# Fitting a minibinder to a DUF3106 protein

A surface built from proline, methionine, aromatic rings and polar amides poses a double problem: a binder must cover nonpolar groups while replacing the hydrogen bonds that buried polar groups would otherwise make with water. Our target, a DUF3106 domain-containing protein from Gammaproteobacteria, is rich in all of these.

Target sequence: MTKNLTITLILLLTLLYMGNAHSGTIAYLTPMPMPTQYRNFDQYQQALKVWENVYQKIVARTSNVQLPPMPMPTQYRNFDQYQQALKVWERVGSSQSRGNSYPVEAHLVRLPPMPMPTRYRKFEHYQQALQIWINVSKNLVARNLNVQPPPMPMSTQYRKLEHYQNALQAWQNIFAGNW

Starting minibinder, 73 residues: QIFFALSDFIKNNPDLERAVIQYMEFRRRYARVREKREETEDEEEREEMEEEMELLERMIKLFERMFERFLRQ

Folding the sequences together gives this model.
Amino acid sequence: MTKNLTITLILLLTLLYMGNAHSGTIAYLTPMPMPTQYRNFDQYQQALKVWENVYQKIVARTSNVQLPPMPMPTQYRNFDQYQQALKVWERVGSSQSRGNSYPVEAHLVRLPPMPMPTRYRKFEHYQQALQIWINVSKNLVARNLNVQPPPMPMSTQYRKLEHYQNALQAWQNIFAGNW
Amino acid sequence: QIFFALSDFIKNNPDLERAVIQYMEFRRRYARVREKREETEDEEEREEMEEEMELLERMIKLFERMFERFLRQ
């Protein structure tokens, strides 16, 4: 009850203070909330909603933005919590826009690594995560945001060449045009 | 001629260096599979080798298209 409001307020103040960076400073210092940090699901959901709102306001005023790591299924007690977190991640990434208050070239966005199939128990979960990552990445590039590409995939990271072909083709379609 | 200029530039571009390494590996693998197929008479094995060659050819073409985009700038 009162602890929930206090925790939320401290998180808000931390995010606001970190958002006062001048040029060249990476804006993201507070990680996406995790369920294990909270006593119950309601507290976690409130923290996640607050985090999303504050994060979006901070990045709109920041010249260097690092998108948070993508949620992984192993970080969550159940699949529904993972899906919720993944949707929040997608909204945060997709809502990036250029502010009219500073030059376009000054707004750098750094993506987390492309999802890897070896990190998922089910291939379908990998495919979902990859598609979400692709959609966010395409959206950022299409909006002429200055996006730092992740490293190109290597075939040794994949068990099947068909999976590598799909990942490589996605990476090339998004980033090779900026060479 | 272009080989020497590209070699120097590749050292300063990690993703391009990775692409060249992967491309060369896939071209070597394609050549090995093609040579092995020429020596193979079993139809099932030949079909498997043809499928692998098709996949390798698609990979090779993806890299070639990427190199073309790079050289165009």
């Amino acid at each position: 009850m009162t602890k929930n409001l206090t925790i939320t307020l401290i998180l808000l103040l931390t995010l606001l203070y970190m958002g006062n960076a001048h040029s060249g400073t990476i804006a993201y210092l507070t990680p996406m909330p995790m369920p294990t940090q909270y006593r119950n699901f309601d507290q976690y959901q409130q923290a996640l909603k607050v985090w999303e709102n504050v994060y979006q306001k901070i990045v709109a005023r920041t010249s260097n933005v690092q998108l948070p790591p993508m949620p992984m299924p192993t970080q969550y007690r159940n699949f529904d919590q993972y899906q919720q977190a993944l949707k929040v991640w997608e909204r945060v990434g997709s809502s990036q826009s250029r502010g009219n208050s500073y030059p376009v070239e000054a707004h750098l966005v750094r993506l987390p690594p492309m999802p890897m199939p070896t990190r998922y128990r089910k291939f379908e979960h990998y495919q979902q995560a990859l598609q979400i990552w692709i959609n966010v990445s395409k959206n950022l590039v299409a909006r002429n945001l200055n996006v730092q590409p992740p490293p190109m995939p290597m075939s040794t990271q994949y068990r099947k060449l068909e999976h590598y072909q799909n990942a490589l083709q996605a990476w090339q379609n998004i980033f090779a045009g900026n060479w | 001629q272009i080989f020497f200029a590209l070699s120097d530039f590749i050292k300063n571009n990690p993703d391009l260096e990775r692409a060249v390494i992967q491309y060369m590996e896939f071209r070597r693998r394609y050549a090995r599979v093609r040579e092995k197929r020429e020596e193979t008479e079993d139809e099932e094995e030949r079909e498997e080798m043809e499928e692998e060659m098709e996949l390798l050819e698609r990979m090779i073409k993806l890299f070639e298209r990427m190199f073309e985009r790079f050289l165009r700038q």

All structures and outcomes here are computed predictions, not laboratory measurements. Mutations always refer to the binder, and each trial is compared with the baseline, the best design so far. The first baseline is the starting design, which has no reliable placement on the target.

## Trial 1: Gln22Leu, Phe63Asn, Arg65Thr

With Gln22Leu, Phe63Asn and Arg65Thr applied, predicted binding is reduced. Helix 2 gains a nonpolar side chain, while helix 3 loses a ring and a charge. Neither design docks convincingly, so contacts cannot explain the result.

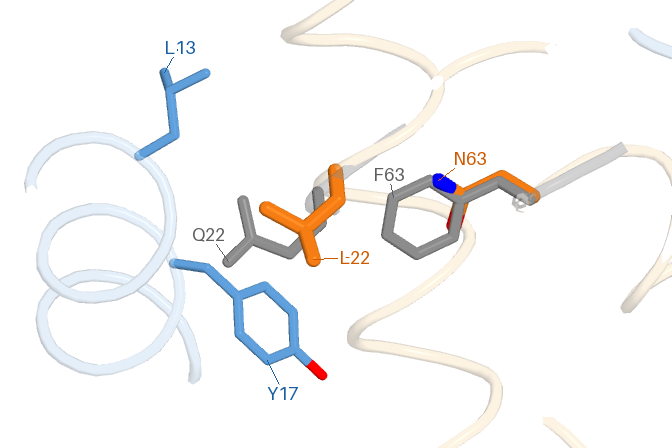
Gln22Leu and Phe63Asn, with the old binder overlaid on the new pose, showing old side chains in gray, new ones in orange, and target Leu13 and Tyr17 in blue. Throughout, dashed lines are the polar contacts of just the one model drawn; a bond that most other predictions lack is treated as absent in the text.

## Trial 2: Leu55Lys, Phe63Asp

Leu55Lys and Phe63Asp leave the modelled hold on the target looser. Charges replace hydrophobic side chains on helix 3 and would be costly to bury, though the placement remains too uncertain to confirm this.

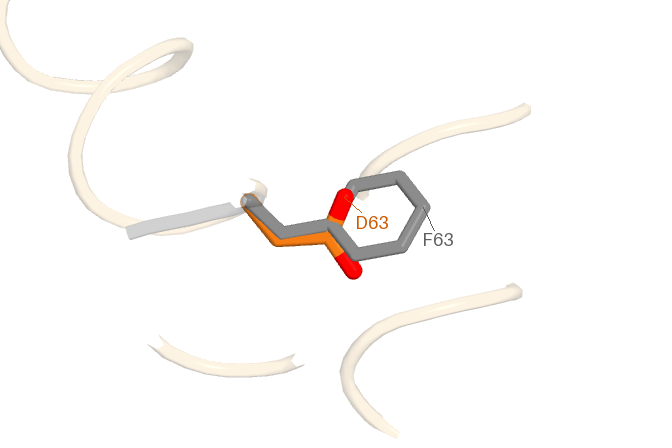
Phe63Asp, with no target residue near enough to draw.

## Trial 3: Asp15Glu, Arg58Tyr, Arg69Asn

In this model, Asp15Glu, Arg58Tyr and Arg69Asn appear to leave the binder worse at binding. An acid on helix 2 lengthens and helix 3 loses positive charge, again without interpretable contacts.

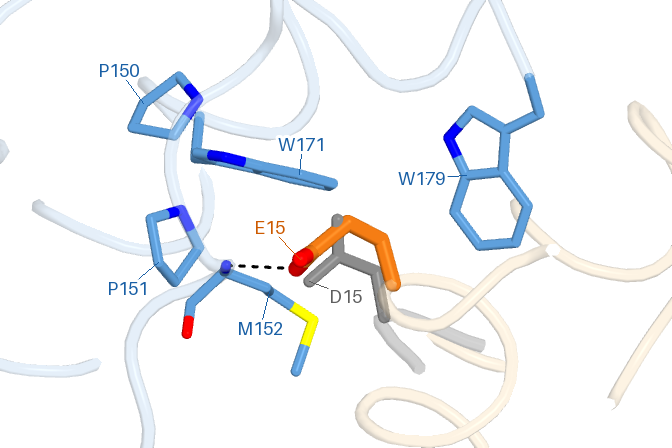
Asp15Glu beside target Pro150, Met152, Trp171 and Trp179.

## Trial 4: Gln22His, Leu62Asn, Arg69Tyr

With Gln22His, Leu62Asn and Arg69Tyr, computed binding suffers. Both helices gain a ring and position 62 turns polar, but no dependable arrangement emerges to show why. The starting design remains the baseline.

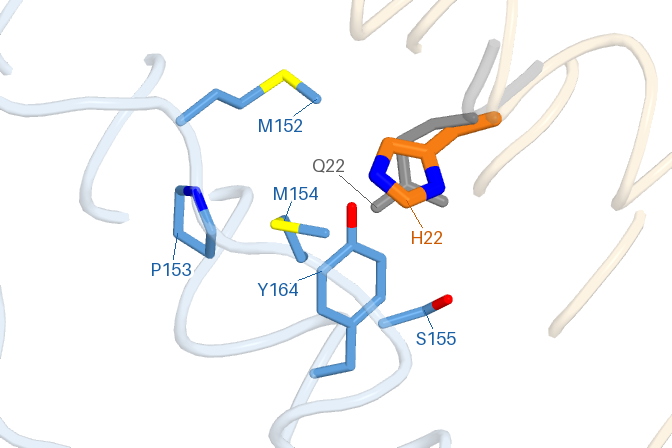
Gln22His near target Met154, Ser155 and Tyr164.

## Trial 5: Gln22Glu, Leu55Val

With Gln22Glu and Leu55Val applied, predicted binding is enhanced, and a defined interface appears. Glu22 on helix 2 rests against target Met154 and hydrogen-bonds to the side chain and backbone of target Ser155. Val55 on helix 3 meets target Leu161.

A carboxylate can accept hydrogen bonds from both a hydroxyl and a backbone NH, which plausibly suits this serine. Neither mutation is tested alone, and both carry forward.

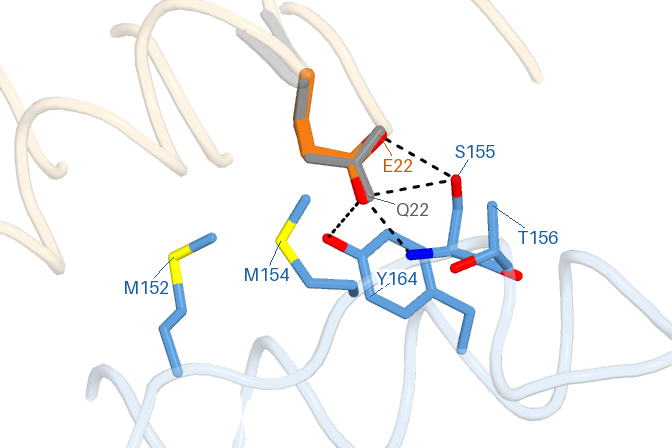
Gln22Glu beside target Met154, Ser155 and Tyr164.

## Trial 6: Arg18Phe, Ala19Arg, Leu62Ile

Arg18Phe, Ala19Arg and Leu62Ile leave the predicted hold far looser, with no reliable placement. In the baseline, binder Arg18 touches target Met154, Ala19 touches target Met152, and Leu62 lies against target Gln165 and Gln169. Arginine may crowd the space that alanine occupies, but the effects cannot be separated.

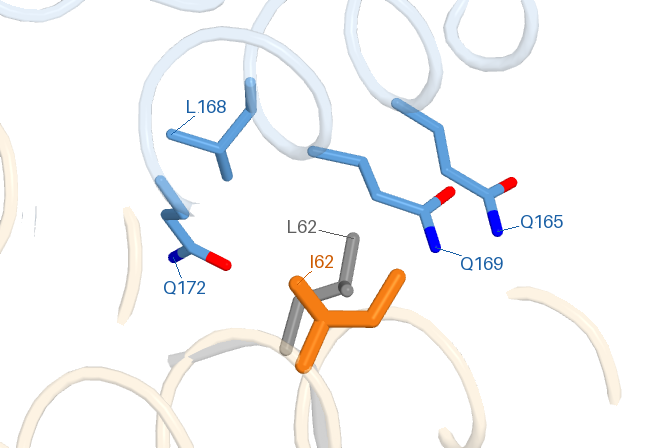
Leu62Ile with target Gln165, Leu168, Gln169 and Gln172.

## Trial 7: Arg18Lys, Met59Gln

In this model, Arg18Lys and Met59Gln appear to make binding far worse, and docking becomes uncertain. Lysine keeps the charge beside target Met154 but changes the shape. Glutamine puts an amide where Met59 contacts target Tyr164 and Gln165, possibly spoiling nonpolar packing.

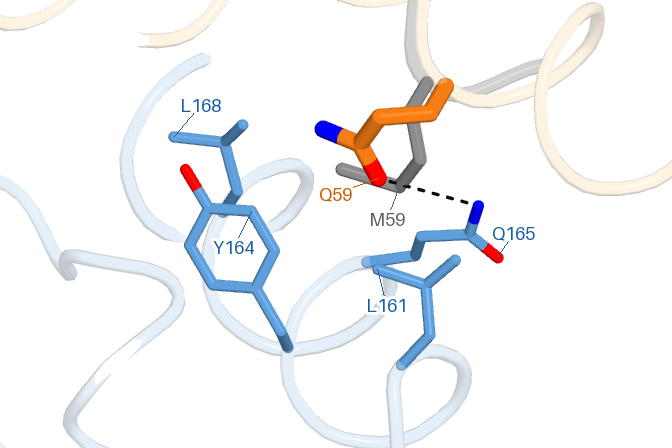
Met59Gln near target Leu161, Tyr164 and Gln165.

## Trial 8: Leu16Phe, Phe63Tyr

Under Leu16Phe and Phe63Tyr, computed binding suffers badly and the binder loses its defined position. In the baseline, Leu16 meets target Trp179, and Phe63 sits among target Met152, Tyr164 and Leu168. Extra bulk or a buried hydroxyl may disturb these hydrophobic contacts.

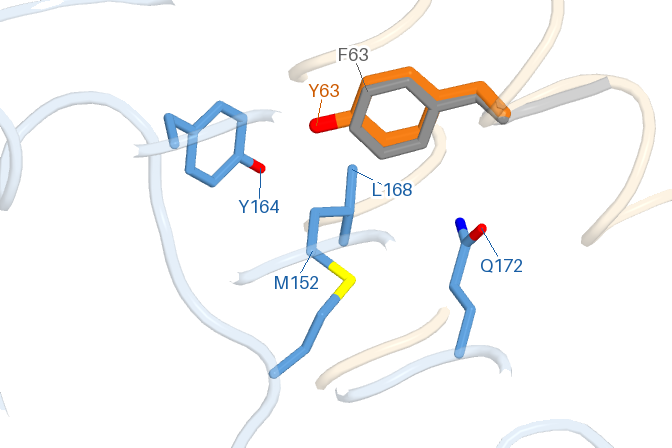
Phe63Tyr with target Met152, Tyr164 and Leu168.

## Trial 9: Asp15Asn, Met59Ile

With Asp15Asn and Met59Ile applied, predicted binding is greatly enhanced. Asn15 retains aspartate's hydrogen bond to the backbone of target Met152, adds another to that of Pro150, and lies against target Pro151 and Trp171. Unlike a carboxylate, its amide can donate as well as accept, which probably suits this loop's exposed backbone.

Ile59 keeps methionine's contacts with target Tyr164 and Gln165 and also reaches Leu161, suggesting that branching fits here. Binder Arg29 now touches that leucine too. The mutations share the credit and enter the baseline together.

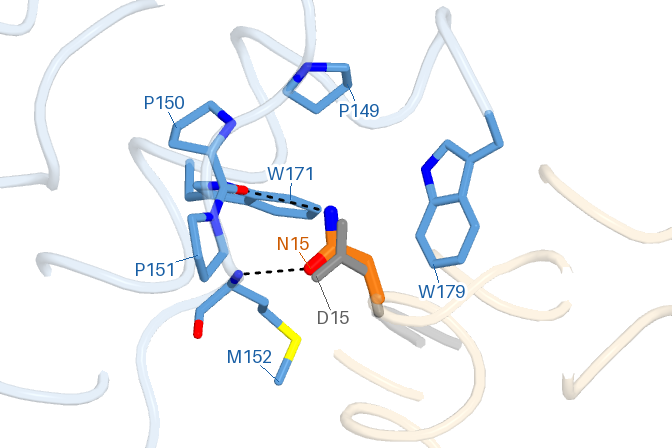
Asp15Asn beside target Pro150, Pro151, Met152 and Trp171.

## Trial 10: Leu16Phe, Phe26Ile, Ile59Ala

Leu16Phe, Phe26Ile and Ile59Ala leave the modelled hold much looser. Phe16 still reaches target Trp179, but Ile26 and Ala59 both lose target Leu161 and only graze Tyr164. Binder Arg58 also loses its hydrogen bond to target Gln165. The smaller side chains probably leave a gap that new hydrogen bonds elsewhere cannot offset.

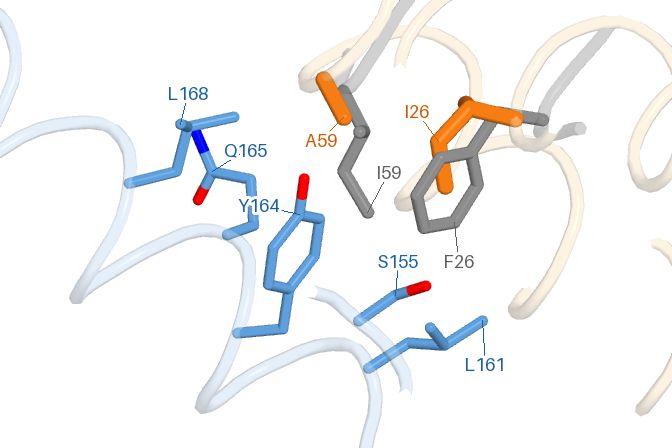
Ile59Ala and Phe26Ile around target Leu161, Tyr164 and Gln165.

## Trial 11: Ala19Ser, Glu22Thr, Val55Leu

In this model, Ala19Ser, Glu22Thr and Val55Leu appear to produce a far poorer binder. Ser19 and Leu55 preserve their predecessors' contacts, but Thr22 loses the hydrogen bonds to target Ser155, presumably lacking glutamate's reach and charge. Binder Asn15 also releases the backbone of target Pro150 and Met152, suggesting that the loop contacts depend on one another.

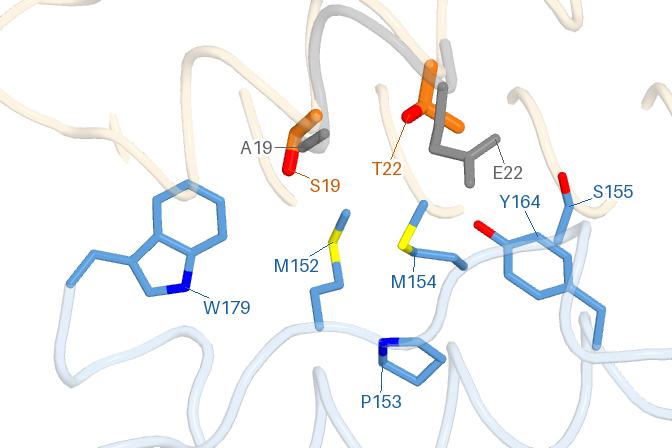
Glu22Thr and Ala19Ser near target Met152, Ser155 and Tyr164.

## Trial 12: Met24Glu, Leu62Ile, Met66Gly

With Met24Glu, Leu62Ile and Met66Gly, computed binding improves. Position 24 on helix 2 has no consistent target contact before or after. Ile62 keeps target Leu168 and Gln169 and adds Gln172, while Gly66 gives up most of methionine's contact with target Gln172 and Trp179.

Binder Asn15 and Ala19 now reach that tryptophan, so removing bulk may let it settle against helix 2. All three mutations carry forward. Leu62Ile also appears in the rejected trial 6, a reminder that a group's outcome is no verdict on each member.

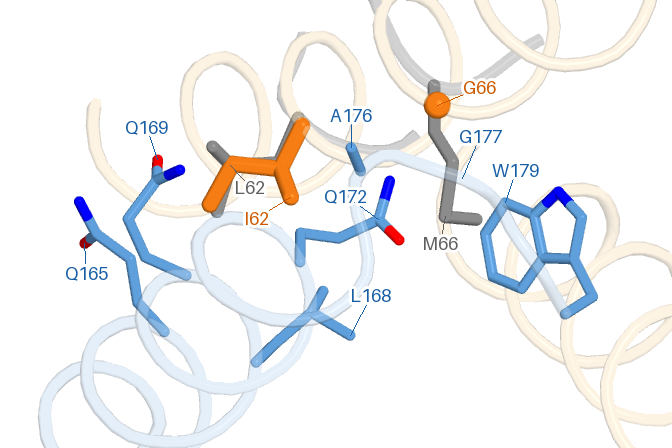
Leu62Ile and Met66Gly beside target Leu168, Gln172 and Trp179.

## Trial 13: Ala19Asp, Ile59Val, Ile62Tyr

With Ala19Asp, Ile59Val and Ile62Tyr applied, predicted binding is sharply reduced, and no trustworthy placement remains. Aspartate brings charge to a position facing target Met152 and Trp179, valine shortens the side chain against target Tyr164, and tyrosine adds bulk beside target Leu168. Any of these could contribute.

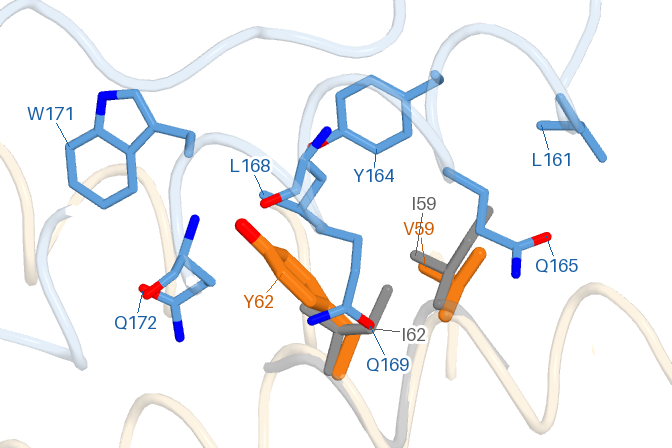
Ile59Val and Ile62Tyr with target Tyr164, Leu168 and Gln172.

## Trial 14: Phe26Tyr, Val55Ile

Phe26Tyr and Val55Ile leave the expected hold far looser. Both keep their packing partners, and Tyr26 even gains a hydrogen bond to target Ser155. However, binder Glu22 loses that serine's backbone and target Met154, and Arg58 loses its hydrogen bond to target Gln165. The added hydroxyl may compete with glutamate for the serine.

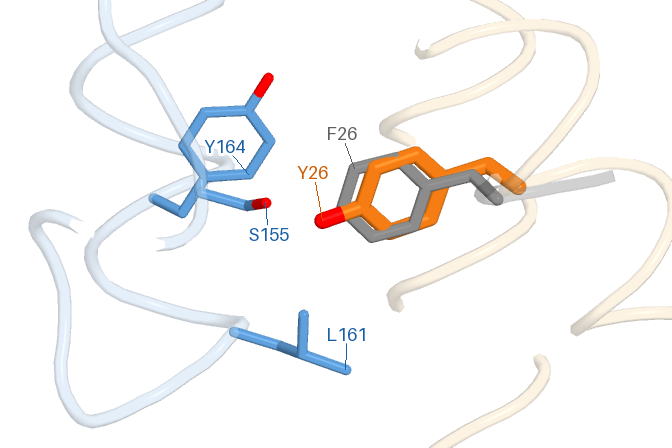
Phe26Tyr beside target Ser155, Leu161 and Tyr164.

## Trial 15: Arg58Gln, Ile59Leu, Gly66Ile

In this model, Arg58Gln, Ile59Leu and Gly66Ile appear to weaken binding. Gln58 only brushes target Gln165, forfeiting arginine's hydrogen bond, and Leu59 misses target Leu161. Ile66 meets target Gln172 and Trp179, but binder Ala19 and Phe67 lose that tryptophan, consistent with bulk at position 66 displacing other contacts.

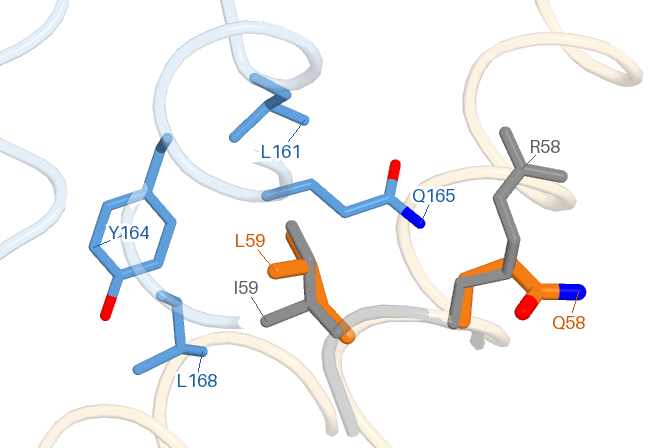
Ile59Leu and Arg58Gln near target Leu161, Tyr164 and Gln165.

## Trial 16: Leu56Ile, Arg69Asn

With Leu56Ile and Arg69Asn, computed binding is essentially unaffected. Ile56 touches target Leu161 as leucine does, while the shorter Asn69 scarcely reaches target Ala176, suggesting that arginine's contact there matters little. The baseline stays unchanged.

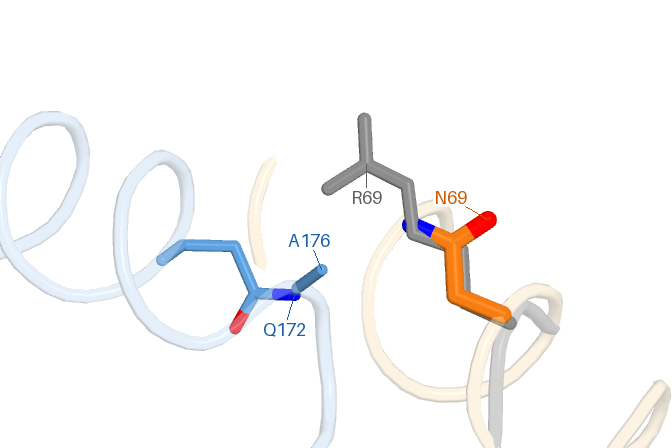
Arg69Asn near target Gln172 and Ala176.

## Trial 17: Arg29Tyr, Gly66Asp, Arg69Ala

With Arg29Tyr, Gly66Asp and Arg69Ala applied, predicted binding falls steeply and the complex becomes ill-defined. In the baseline, Arg29 lies against target Leu161 and Arg69 against target Ala176. A rigid ring at position 29 or a charge near target Trp179 could be disruptive, but the cause is unresolved.

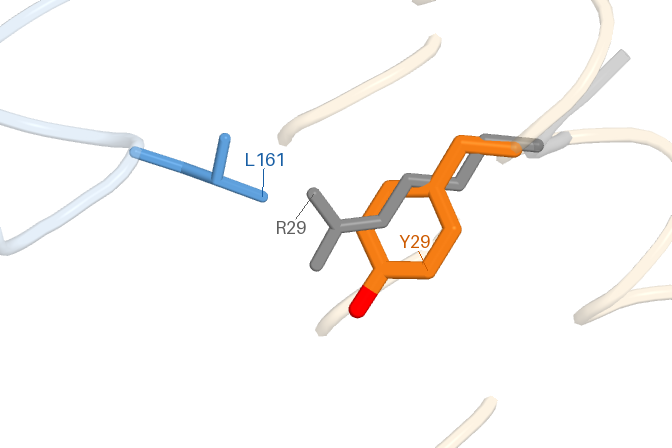
Arg29Tyr with target Leu161.

## Trial 18: Glu22Ile, Arg58His, Ile62Gln

Glu22Ile, Arg58His and Ile62Gln leave the modelled hold far looser, without a credible docking. Isoleucine's side chain cannot hydrogen-bond to target Ser155, histidine may fall short of target Gln165, and glutamine brings polarity beside target Leu168. Each plausibly erodes the interface.

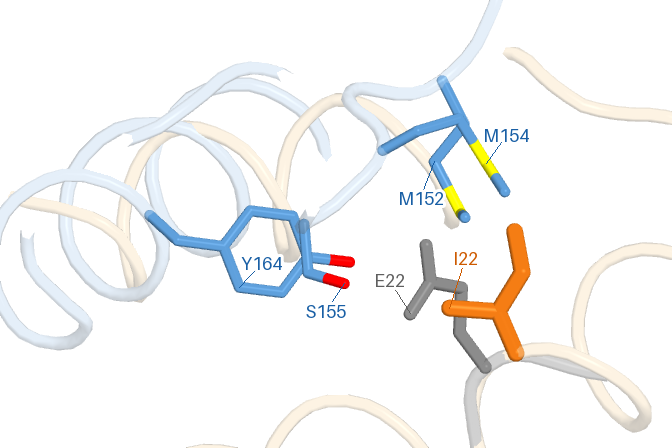
Glu22Ile with target Met154, Ser155 and Tyr164.

## What this target wants from a binder

The best design comes from trial 12. It carries Asp15Asn, Gln22Glu, Met24Glu, Leu55Val, Met59Ile, Leu62Ile and Met66Gly, has a confidently modelled interface, and is predicted to bind far better than the start.

Final sequence: QIFFALSDFIKNNPNLERAVIEYEEFRRRYARVREKREETEDEEEREEMEEEMEVLERIIKIFERGFERFLRQ

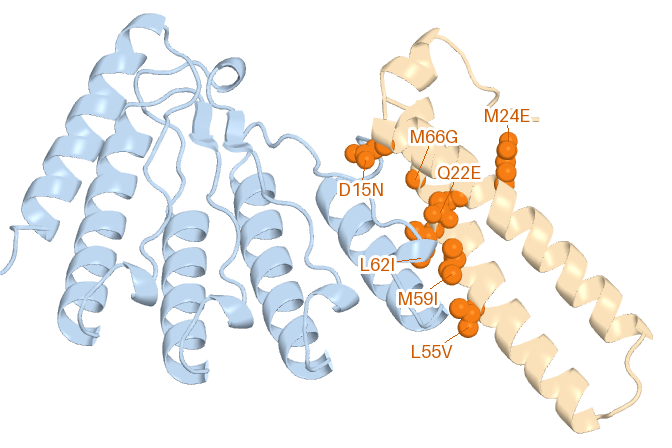
The final complex, with the target in pale blue, the binder in pale orange, and side chains that differ from the start as orange spheres.

On binder helix 2, the predictions favor precise polar partners: Asn15 for the backbone of target Pro150, Met152 and Trp179, and Glu22 for target Ser155. Alongside them, a small Ala19 fits target Met152 and Trp179, Leu16 meets the same tryptophan, and Phe26 covers target Leu161 and Tyr164.

On helix 3, they favor branched nonpolar Val55, Ile59 and Ile62 along the target helix, Phe63 against target Met152 and Leu168, and a long hydrogen-bond donor, Arg58, for target Gln165. Gly66 appears to leave room for target Trp179, which binder Phe67 and Phe70 also contact.

The predictions disfavor combinations that replace Glu22, shrink positions 26 or 59, add hydroxyls to Phe26 or Phe63, or put charge at positions 19 or 66. Because every trial changes several residues, these preferences for individual positions remain inferences.